# Side-chain replacements in a nanobody against a Kre9/Knh1-like protein

The target was a yeast cell wall synthesis Kre9/Knh1-like N-terminal domain-containing protein from Polyporales.

Target sequence: MRSVAALLTFAVSAFAYSVTEPSNPTVWTNGDSTEVVSWTKVVTDPANFTIVLVNQHVDPPTQQVLATLVDGSMGSVAVIAPRAVAGQRYQVNLVQDAQHLDSILAQSGEFTITN

Starting nanobody, numbered sequentially along the chain: QVQLQESGGGLVQAGGSLRLSCAASGRTSSISFMGWFRQAPGKEREFVAAVLWSDGKPYNADSVKGRFTISRDNAKNTVSLQMNSLKPEDTAVYYCAATDERFVSLASMDYWGQGTQVTVSS

Predicted structure:
């Protein structure tokens, strides 16, 4: 997980979102089934975020927005399974918004998407 | 176009139960998720519960887990919210909502009911 808080010298709380699902043993199935993204937060985290499915281990790397303007107080969100190439080492990123996909608030463990 | 109509709101004492219902009409075949949000006075509207329309799989906010149960009657195009062990902090206008998006959030809900008042007295 990358911590943006290490770049701040002002008395500002660090982002503390943590993705609890998906995680390493998780397998998502391509198709119209439902999958869940779950997280924890602290009161000083941003109120909302965007969820992005990523795979940095293929060439070119892939990114796909799964959900936008997600309310962090929900603790979890149900998404219909993405249309993705089956493979390993997928992760989800919680990012500030869809315009700043590199502004990562939290990243899941690696997981698998199957057909 | 999808129209949503809530029913079942009212006044109930703390510890009591209430069952809300929401009927969907119009072009309901496109619905992917249907569920409930609530808004207390002076607060933002918040997620309560939803079902995946295709199979009725439920999702609940942490604040209501174990107390509220959402269910779907696919033949009648309805969802119901059984609310048990009600507390004064559950007092709010409850809104039925539906979406054809692939996820549930306040921003993704395309169709909203008019709301039904639930008041929990101590």
């Amino acid at each position: 997980m990358r911590s943006v808080a290490a770049l701040l010298t002002f008395a500002v709380s660090a982002f503390a979102y943590s993705v609890t699902e998906p995680s390493n043993p998780t397998v998502w199935t391509n198709g119209d089934s439902t999958e869940v993204v779950s997280w924890t937060k602290v009161v000083t985290d941003p109120a909302n975020f965007t969820i992005v499915l990523v795979n940095q281990h293929v060439d070119p790397p892939t990114q796909q927005v799964l959900a936008t303007l997600v309310d962090g107080s929900m603790g979890s969100v149900a998404v219909i399974a993405p249309r993705a190439v089956a493979g390993q080492r997928y992760q989800v990123n919680l990012v500030q918004d869809a315009q700043h996909l590199d502004s990562i608030l939290a990243q899941s463990g690696e997981f698998t998407i199957t057909n | 176009q999808v129209q949503l109509q809530e029913s079942g709101g009212g006044l109930v004492q703390a510890g009591g139960s209430l069952r809300l219902s929401c009927a969907a009409s119009g072009r309901t075949s496109s619905i992917s998720f249907m569920g409930w949000f609530r808004q207390a006075p002076g607060k933002e509207r918040e997620f309560v519960a939803a079902v995946l329309w295709s199979d009725g799989k439920p999702y609940n906010a942490d604040s209501v887990k174990g107390r509220f149960t959402i269910s779907r009657d696919n033949a009648k195009n309805t969802v119901s919210l059984q609310m048990n062990s009600l507390k004064p902090e559950d007092t709010a206008v409850y809104y039925c909502a539906a979406t054809d998006e692939r996820f549930v959030s306040l921003a993704s809900m395309d169709y909203w009911g008019q709301g039904t008042q639930v008041t929990v007295s101590s």

Every structure and binding outcome here is a computed prediction, with no experimental measurement behind it.

## Trial 1: F33Y

The starting design served as the first reference. Its F33, in CDR1, rested against target A78 and I80, and tyrosine added a hydroxyl to that ring. Predicted affinity fell. The model could no longer place the nanobody with confidence, perhaps because a polar group was hard to accommodate beside those nonpolar side chains.

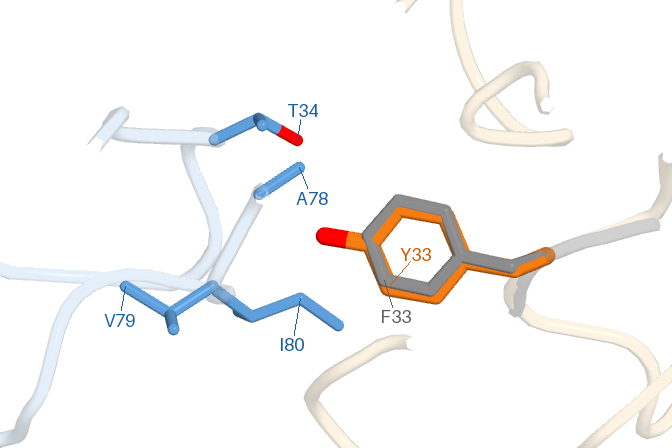
F33Y near target T34, A78 and I80, with the old side chain in gray, the new one in orange and target residues in blue. These views use one predicted model apiece and draw its polar contacts as dashes; the text follows the consensus of the predictions, so the two can differ.

## Trial 2: F103Y

In CDR3, F103 lay against target A67, T68 and V79, and it too was replaced by tyrosine. The replacement was predicted to be tolerated, with no clear difference, so the reference stayed. Y103 kept those contacts and hydrogen-bonded to T68, while nanobody Y59 lost its packing against target T34. This site apparently had room for a hydroxyl but little to gain from one.

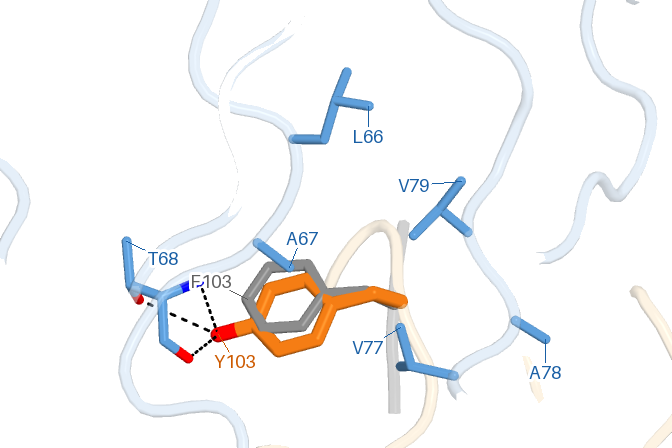
F103Y beside target A67, T68 and V79.

## Trial 3: R102Y/F103V

R102, in CDR3, paired its backbone with that of target I80, leaned on the same residue and hydrogen-bonded to the backbone of A81. It became tyrosine, while valine replaced F103 over target A67, T68 and V79. Computed binding went down, and no reliable bound arrangement emerged. Losing either the arginine's hydrogen bond or the ring at 103 could have been responsible.

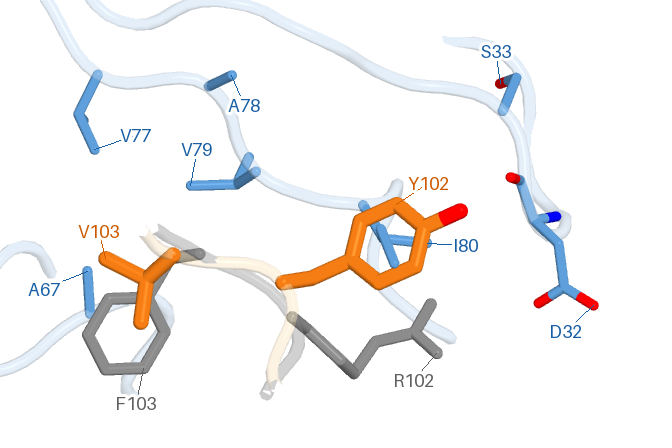
R102Y/F103V laid onto the reference pose, near target D32, S33, A67, V79 and I80.

## Trial 4: F103L

Leucine replaced the nanobody's F103, keeping a hydrophobic side chain where the ring had met target A67, T68 and V79. This variant was less likely to bind, by the model, and its placement was uncertain. Since tyrosine had been accepted, the patch seemed to prefer a broad, flat ring to a smaller, branched group.

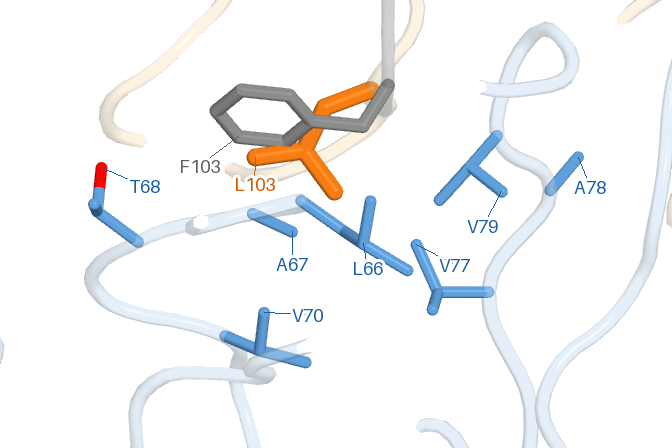
F103L superimposed on the reference pose, with target A67, T68 and V79.

## Trial 5: L52N/V104S

Two hydrophobic nanobody residues became polar. L52, in CDR2, had touched target I80, and V104, in CDR3, had shared a backbone hydrogen bond with target A78. The pair was computed to be unfavorable and gave no trustworthy complex. Asparagine may have been a poor partner for isoleucine, though its effect could not be separated from the serine's.

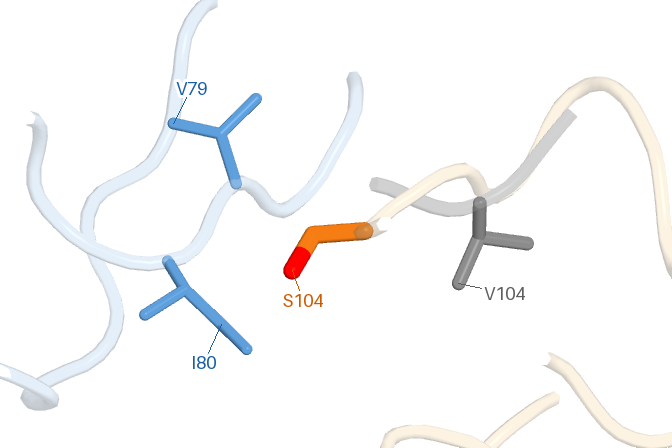
V104S laid onto the reference pose, with target V79 and I80.

## Trial 6: F33K

A flexible, positively charged lysine took the place of nanobody F33 against target A78 and I80. The replacement was predicted to be damaging. The model settled on no clear binding mode, plausibly because lysine removed the ring and brought a charge to a nonpolar surface.

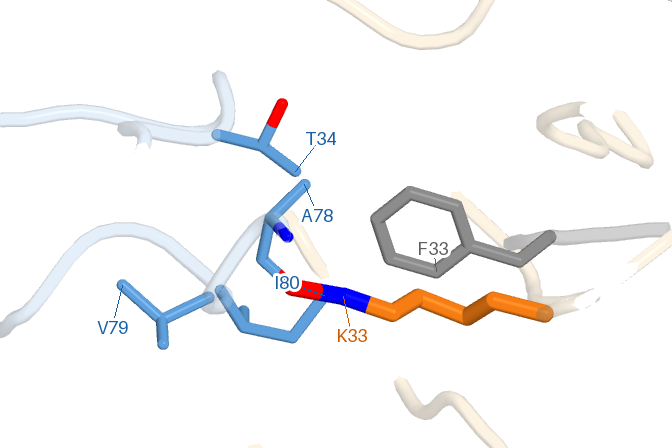
F33K beside target T34, A78 and I80.

## Trial 7: L52F

The nanobody's L52, whose packing partner was target I80, was enlarged to phenylalanine. Predicted affinity rose sharply, and L52F was carried forward as the new reference.

F52 still touched I80 but also reached target D32, S33 and T34, and nanobody Y59 gained a hydrogen bond to T34. The larger ring probably bridged surface that leucine had left uncovered, without giving up the hydrophobic contact.

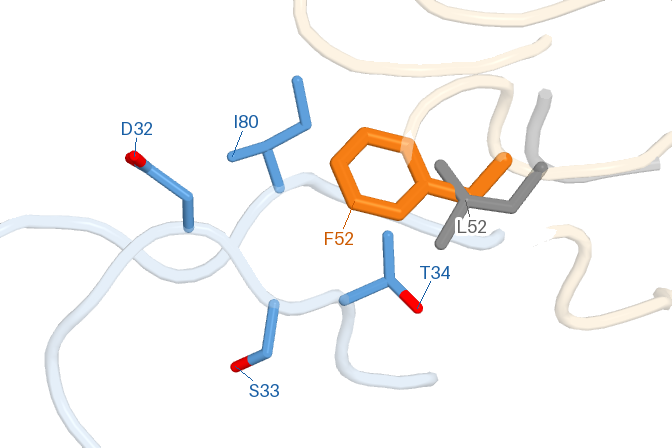
L52F among target D32, S33, T34 and I80.

## Trial 8: F33W/S105H

In the new reference, F33 contacted target T34, A78 and I80, while S105, in CDR3, only grazed target T68, L69 and M74. They became tryptophan and histidine, respectively. Computed binding dropped steeply, leaving no dependable picture of the interface. Both side chains had grown, so crowding at either site was possible.

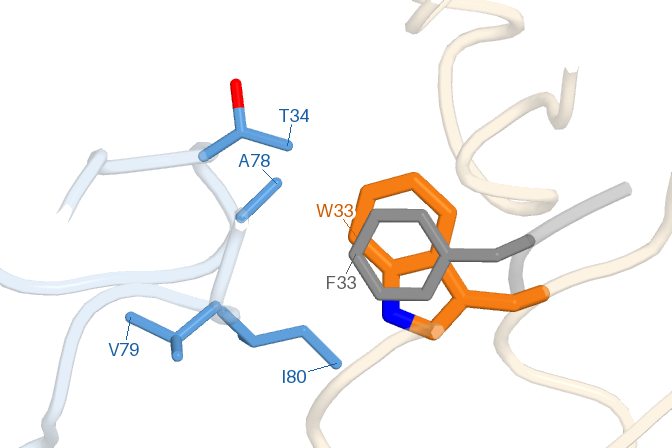
F33W with target T34, A78 and I80.

## Trial 9: R102L

Leucine replaced nanobody R102, which had engaged target I80 and the backbone of A81. The change was computed to be unfavorable. L102 preserved the backbone pairing and packing with I80, but the hydrogen bond to A81 disappeared. Elsewhere, nanobody D55 gained a hydrogen bond to target S33, and nanobody A107 lost contact with target L69. Arginine's polar tip likely supplied something that a hydrocarbon could not.

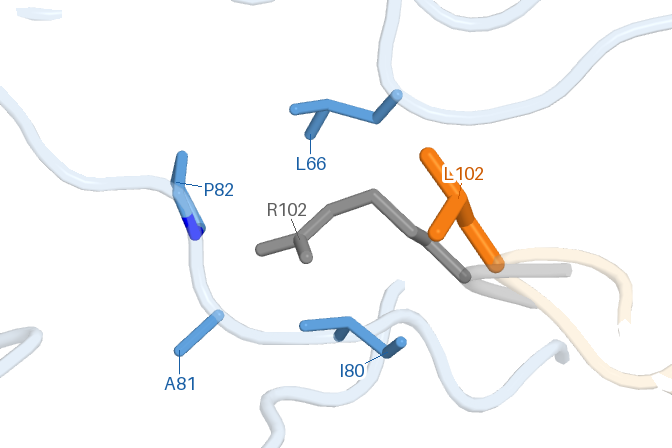
R102L near target L66, I80, A81 and P82.

## Trial 10: F33H

Histidine put a smaller, more polar ring where nanobody F33 had met target T34, A78 and I80. By the model, the variant was far less likely to bind, and it had no convincing position on the target. Together with tyrosine and lysine, this suggested a site suited to a plain, nonpolar ring.

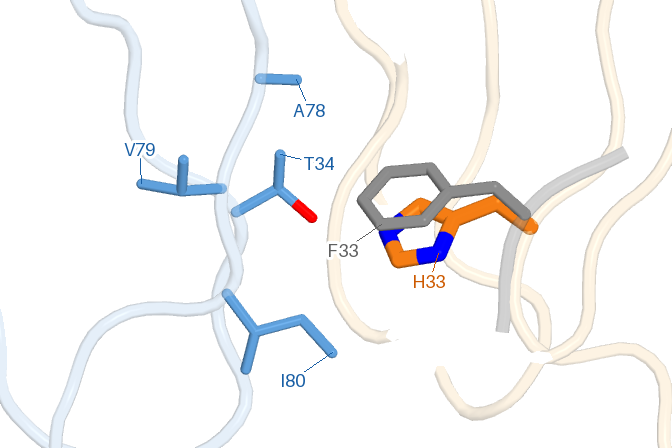
F33H next to target T34, A78 and I80.

## Trial 11: Y59S/F103L

Y59, in CDR2, lay across target T34, V36 and A78 and hydrogen-bonded to T34. It was shortened to serine, while leucine replaced F103 over target A67, T68 and V79. Predicted affinity fell a long way, and the bound geometry became uncertain. Two aromatic contacts had been removed at once, and either loss may have mattered.

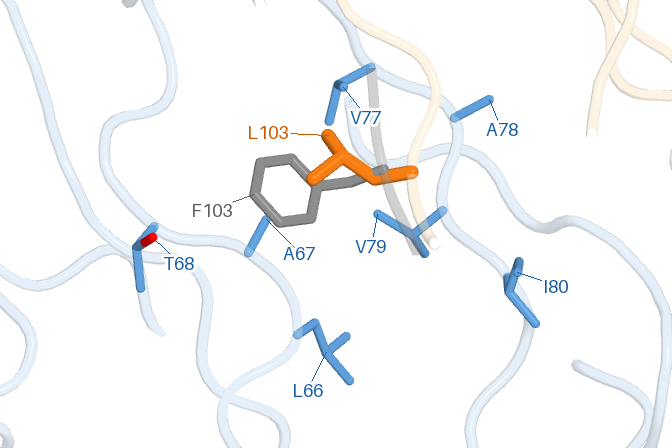
F103L with target A67, T68, V79 and I80.

## Trial 12: R102N/S105L

Asparagine replaced nanobody R102, the partner of target I80 and A81, and leucine replaced S105, which brushed target T68, L69 and M74. The combination was predicted to be severely damaging, with no credible docked structure. Asparagine may have lacked arginine's reach, or leucine may have been a poor substitute for the small, polar serine.

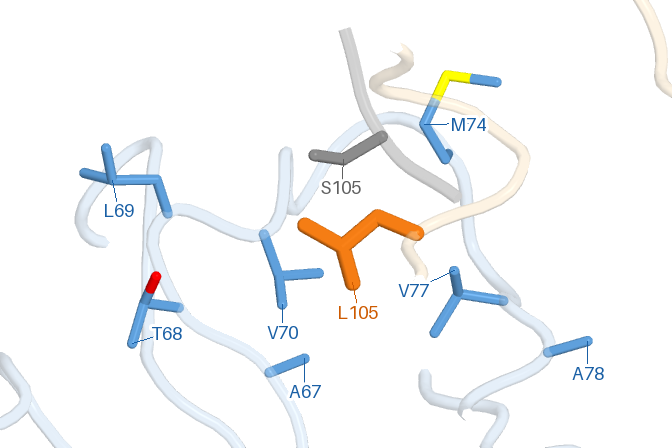
S105L near target T68, L69 and M74.

## Trial 13: Y59R/F103W

Nanobody Y59, on target T34, V36 and A78, became arginine, and F103, on target A67, T68 and V79, became tryptophan. Computed binding went down markedly.

R59 still touched V36 and A78 but lost both packing and hydrogen bonding with T34. W103 kept its predecessor's contacts and added a hydrogen bond to the T68 backbone. The loss at T34 was a plausible cause, although the bulkier tryptophan could also have carried a cost.

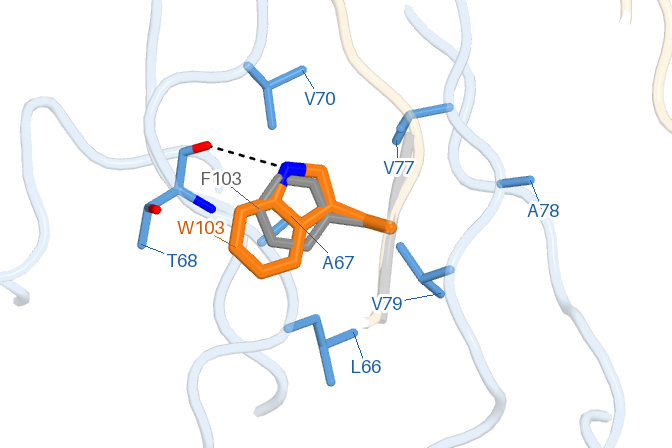
F103W beside target A67, T68 and V79.

## Trial 14: F52Y/Y59S

Both replacements lay in CDR2. F52, against target D32, S33, T34 and I80, gained a hydroxyl, and Y59, against target T34, V36 and A78, shrank to serine. Predicted affinity fell. Y52 retained its packing and hydrogen-bonded to D32, whereas S59 made only faint contact with A78. The surface lost at 59 may have outweighed the new bond, but neither replacement was tested alone.

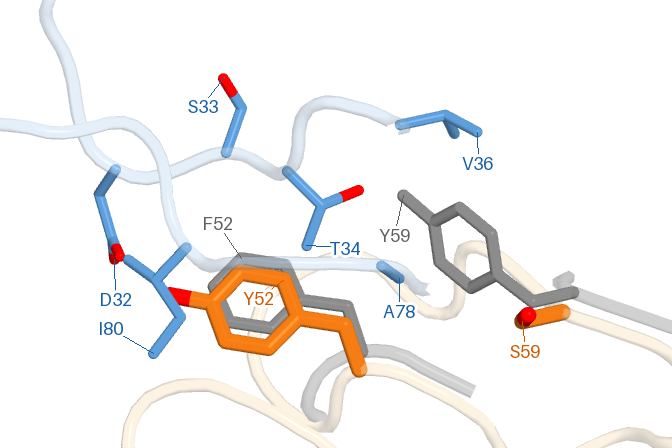
F52Y/Y59S with target D32, S33, T34, V36, A78 and I80.

## Trial 15: S105A

Alanine removed just the hydroxyl from nanobody S105, a residue in glancing contact with target T68, L69 and M74. This was computed to be highly unfavorable, and the model could not position the nanobody reliably. The sparse contacts did not explain so large an effect. One possibility was that the hydroxyl helped CDR3 hold its shape.

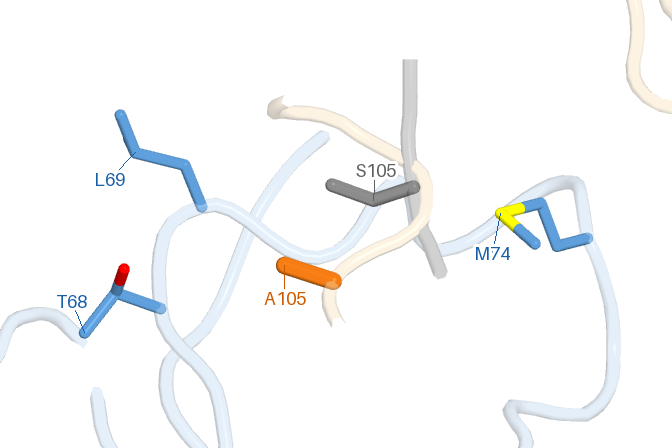
S105A overlaid on the reference pose, beside target T68, L69 and M74.

## Trial 16: Y59Q/F103L

Glutamine replaced nanobody Y59 over target T34, V36 and A78, and leucine again replaced F103 over target A67, T68 and V79. The model rated this design much less likely to bind and offered no firm pose. Glutamine can form hydrogen bonds but lacks tyrosine's flat face, which may have compounded the loss of the ring at 103.

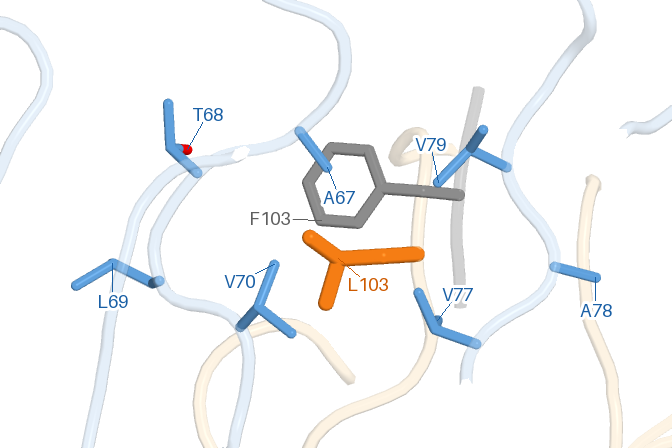
F103L among target A67, T68, L69 and V79.

## Trial 17: F103L

Leucine alone replaced F103 against target A67, T68 and V79, this time in the reference carrying F52. Computed binding went down steeply, again without a well-defined complex. The added packing in CDR2 apparently could not stand in for this CDR3 ring. F103L alone could therefore have accounted for trials 11 and 16, so they revealed little about position 59.

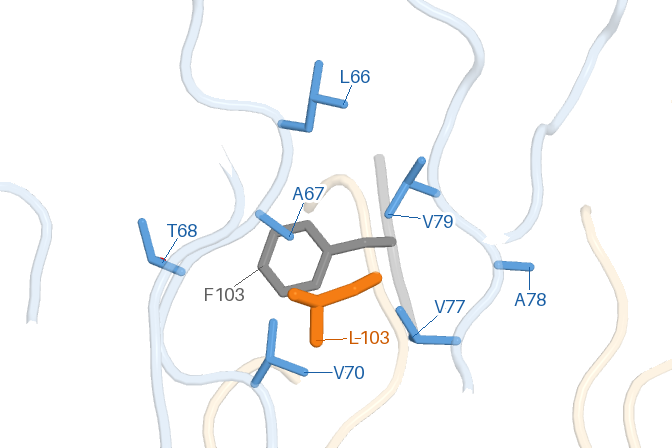
F103L near target L66, A67, T68 and V79.

## Trial 18: V104A/A107S

In CDR3, V104 shared a backbone hydrogen bond with target A78, and A107 rested on target L69. They became alanine and serine, respectively. The pair was predicted to be strongly advantageous, and both replacements entered the reference.

A104 kept the backbone bond, which requires no particular side chain. S107 stayed against L69 and added hydrogen bonds to the backbone of target T68 and L69, while nanobody S105 now packed against target M74. The new hydroxyl may have anchored the loop, and the smaller alanine may have let it settle closer, but their contributions were not separated.

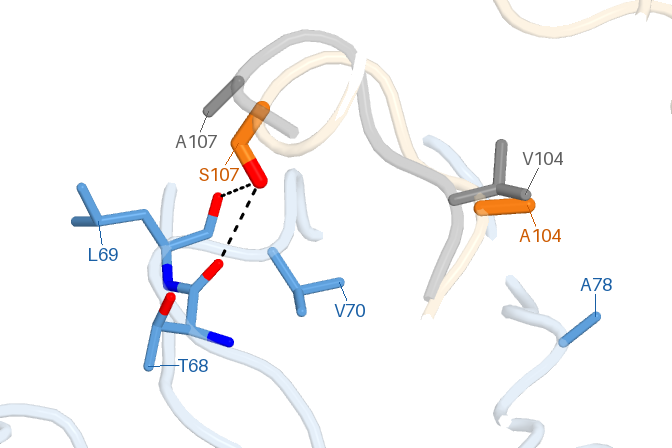
V104A/A107S with target T68, L69, V70 and A78.

## The final design: L52F/V104A/A107S

The best design overall came from trial 18, with a confidently modelled interface and a predicted affinity far above that of the starting nanobody.

Final sequence: QVQLQESGGGLVQAGGSLRLSCAASGRTSSISFMGWFRQAPGKEREFVAAVFWSDGKPYNADSVKGRFTISRDNAKNTVSLQMNSLKPEDTAVYYCAATDERFASLSSMDYWGQGTQVTVSS

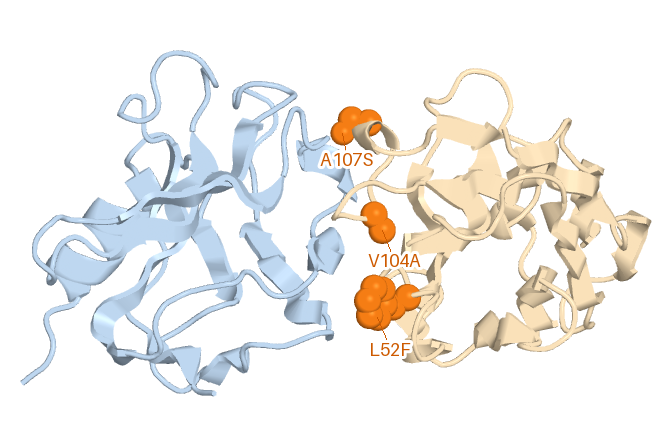
The final complex, with the target in pale blue, the nanobody in pale orange and the L52F/V104A/A107S side chains as orange spheres.

## What this target wants from a binder

The predictions favored aromatic side chains around the target's A78 to I80 strand. At nanobody position 33, that meant phenylalanine against target T34, A78 and I80. At 52, phenylalanine did much better than leucine, spanning from target I80 to D32, S33 and T34. At 103, either phenylalanine or tyrosine suited target A67, T68 and V79. Tyrosine at 59 combined packing with a hydrogen bond to target T34 and looked worth keeping, although it was only ever replaced alongside another residue. Framework F47 covered target M74 and went untested.

In CDR3, the model favored hydrogen bonds to the target's backbone. Nanobody positions 102 and 104 paired with target I80 and A78 through their own backbones, and arginine at 102 also reached target A81. Small residues suited the stretch beyond the ring: serine at 105, with alanine at 104 and serine at 107 favored as a pair.

The predictions argued against polar or charged groups at nanobody position 33, leucine at 102 or 103, and removing the hydroxyl at 105, however slight its contacts looked. An extra hydrogen bond was no guarantee of better computed binding. The designs that advanced kept the existing aromatic contacts and backbone pairing and added to them.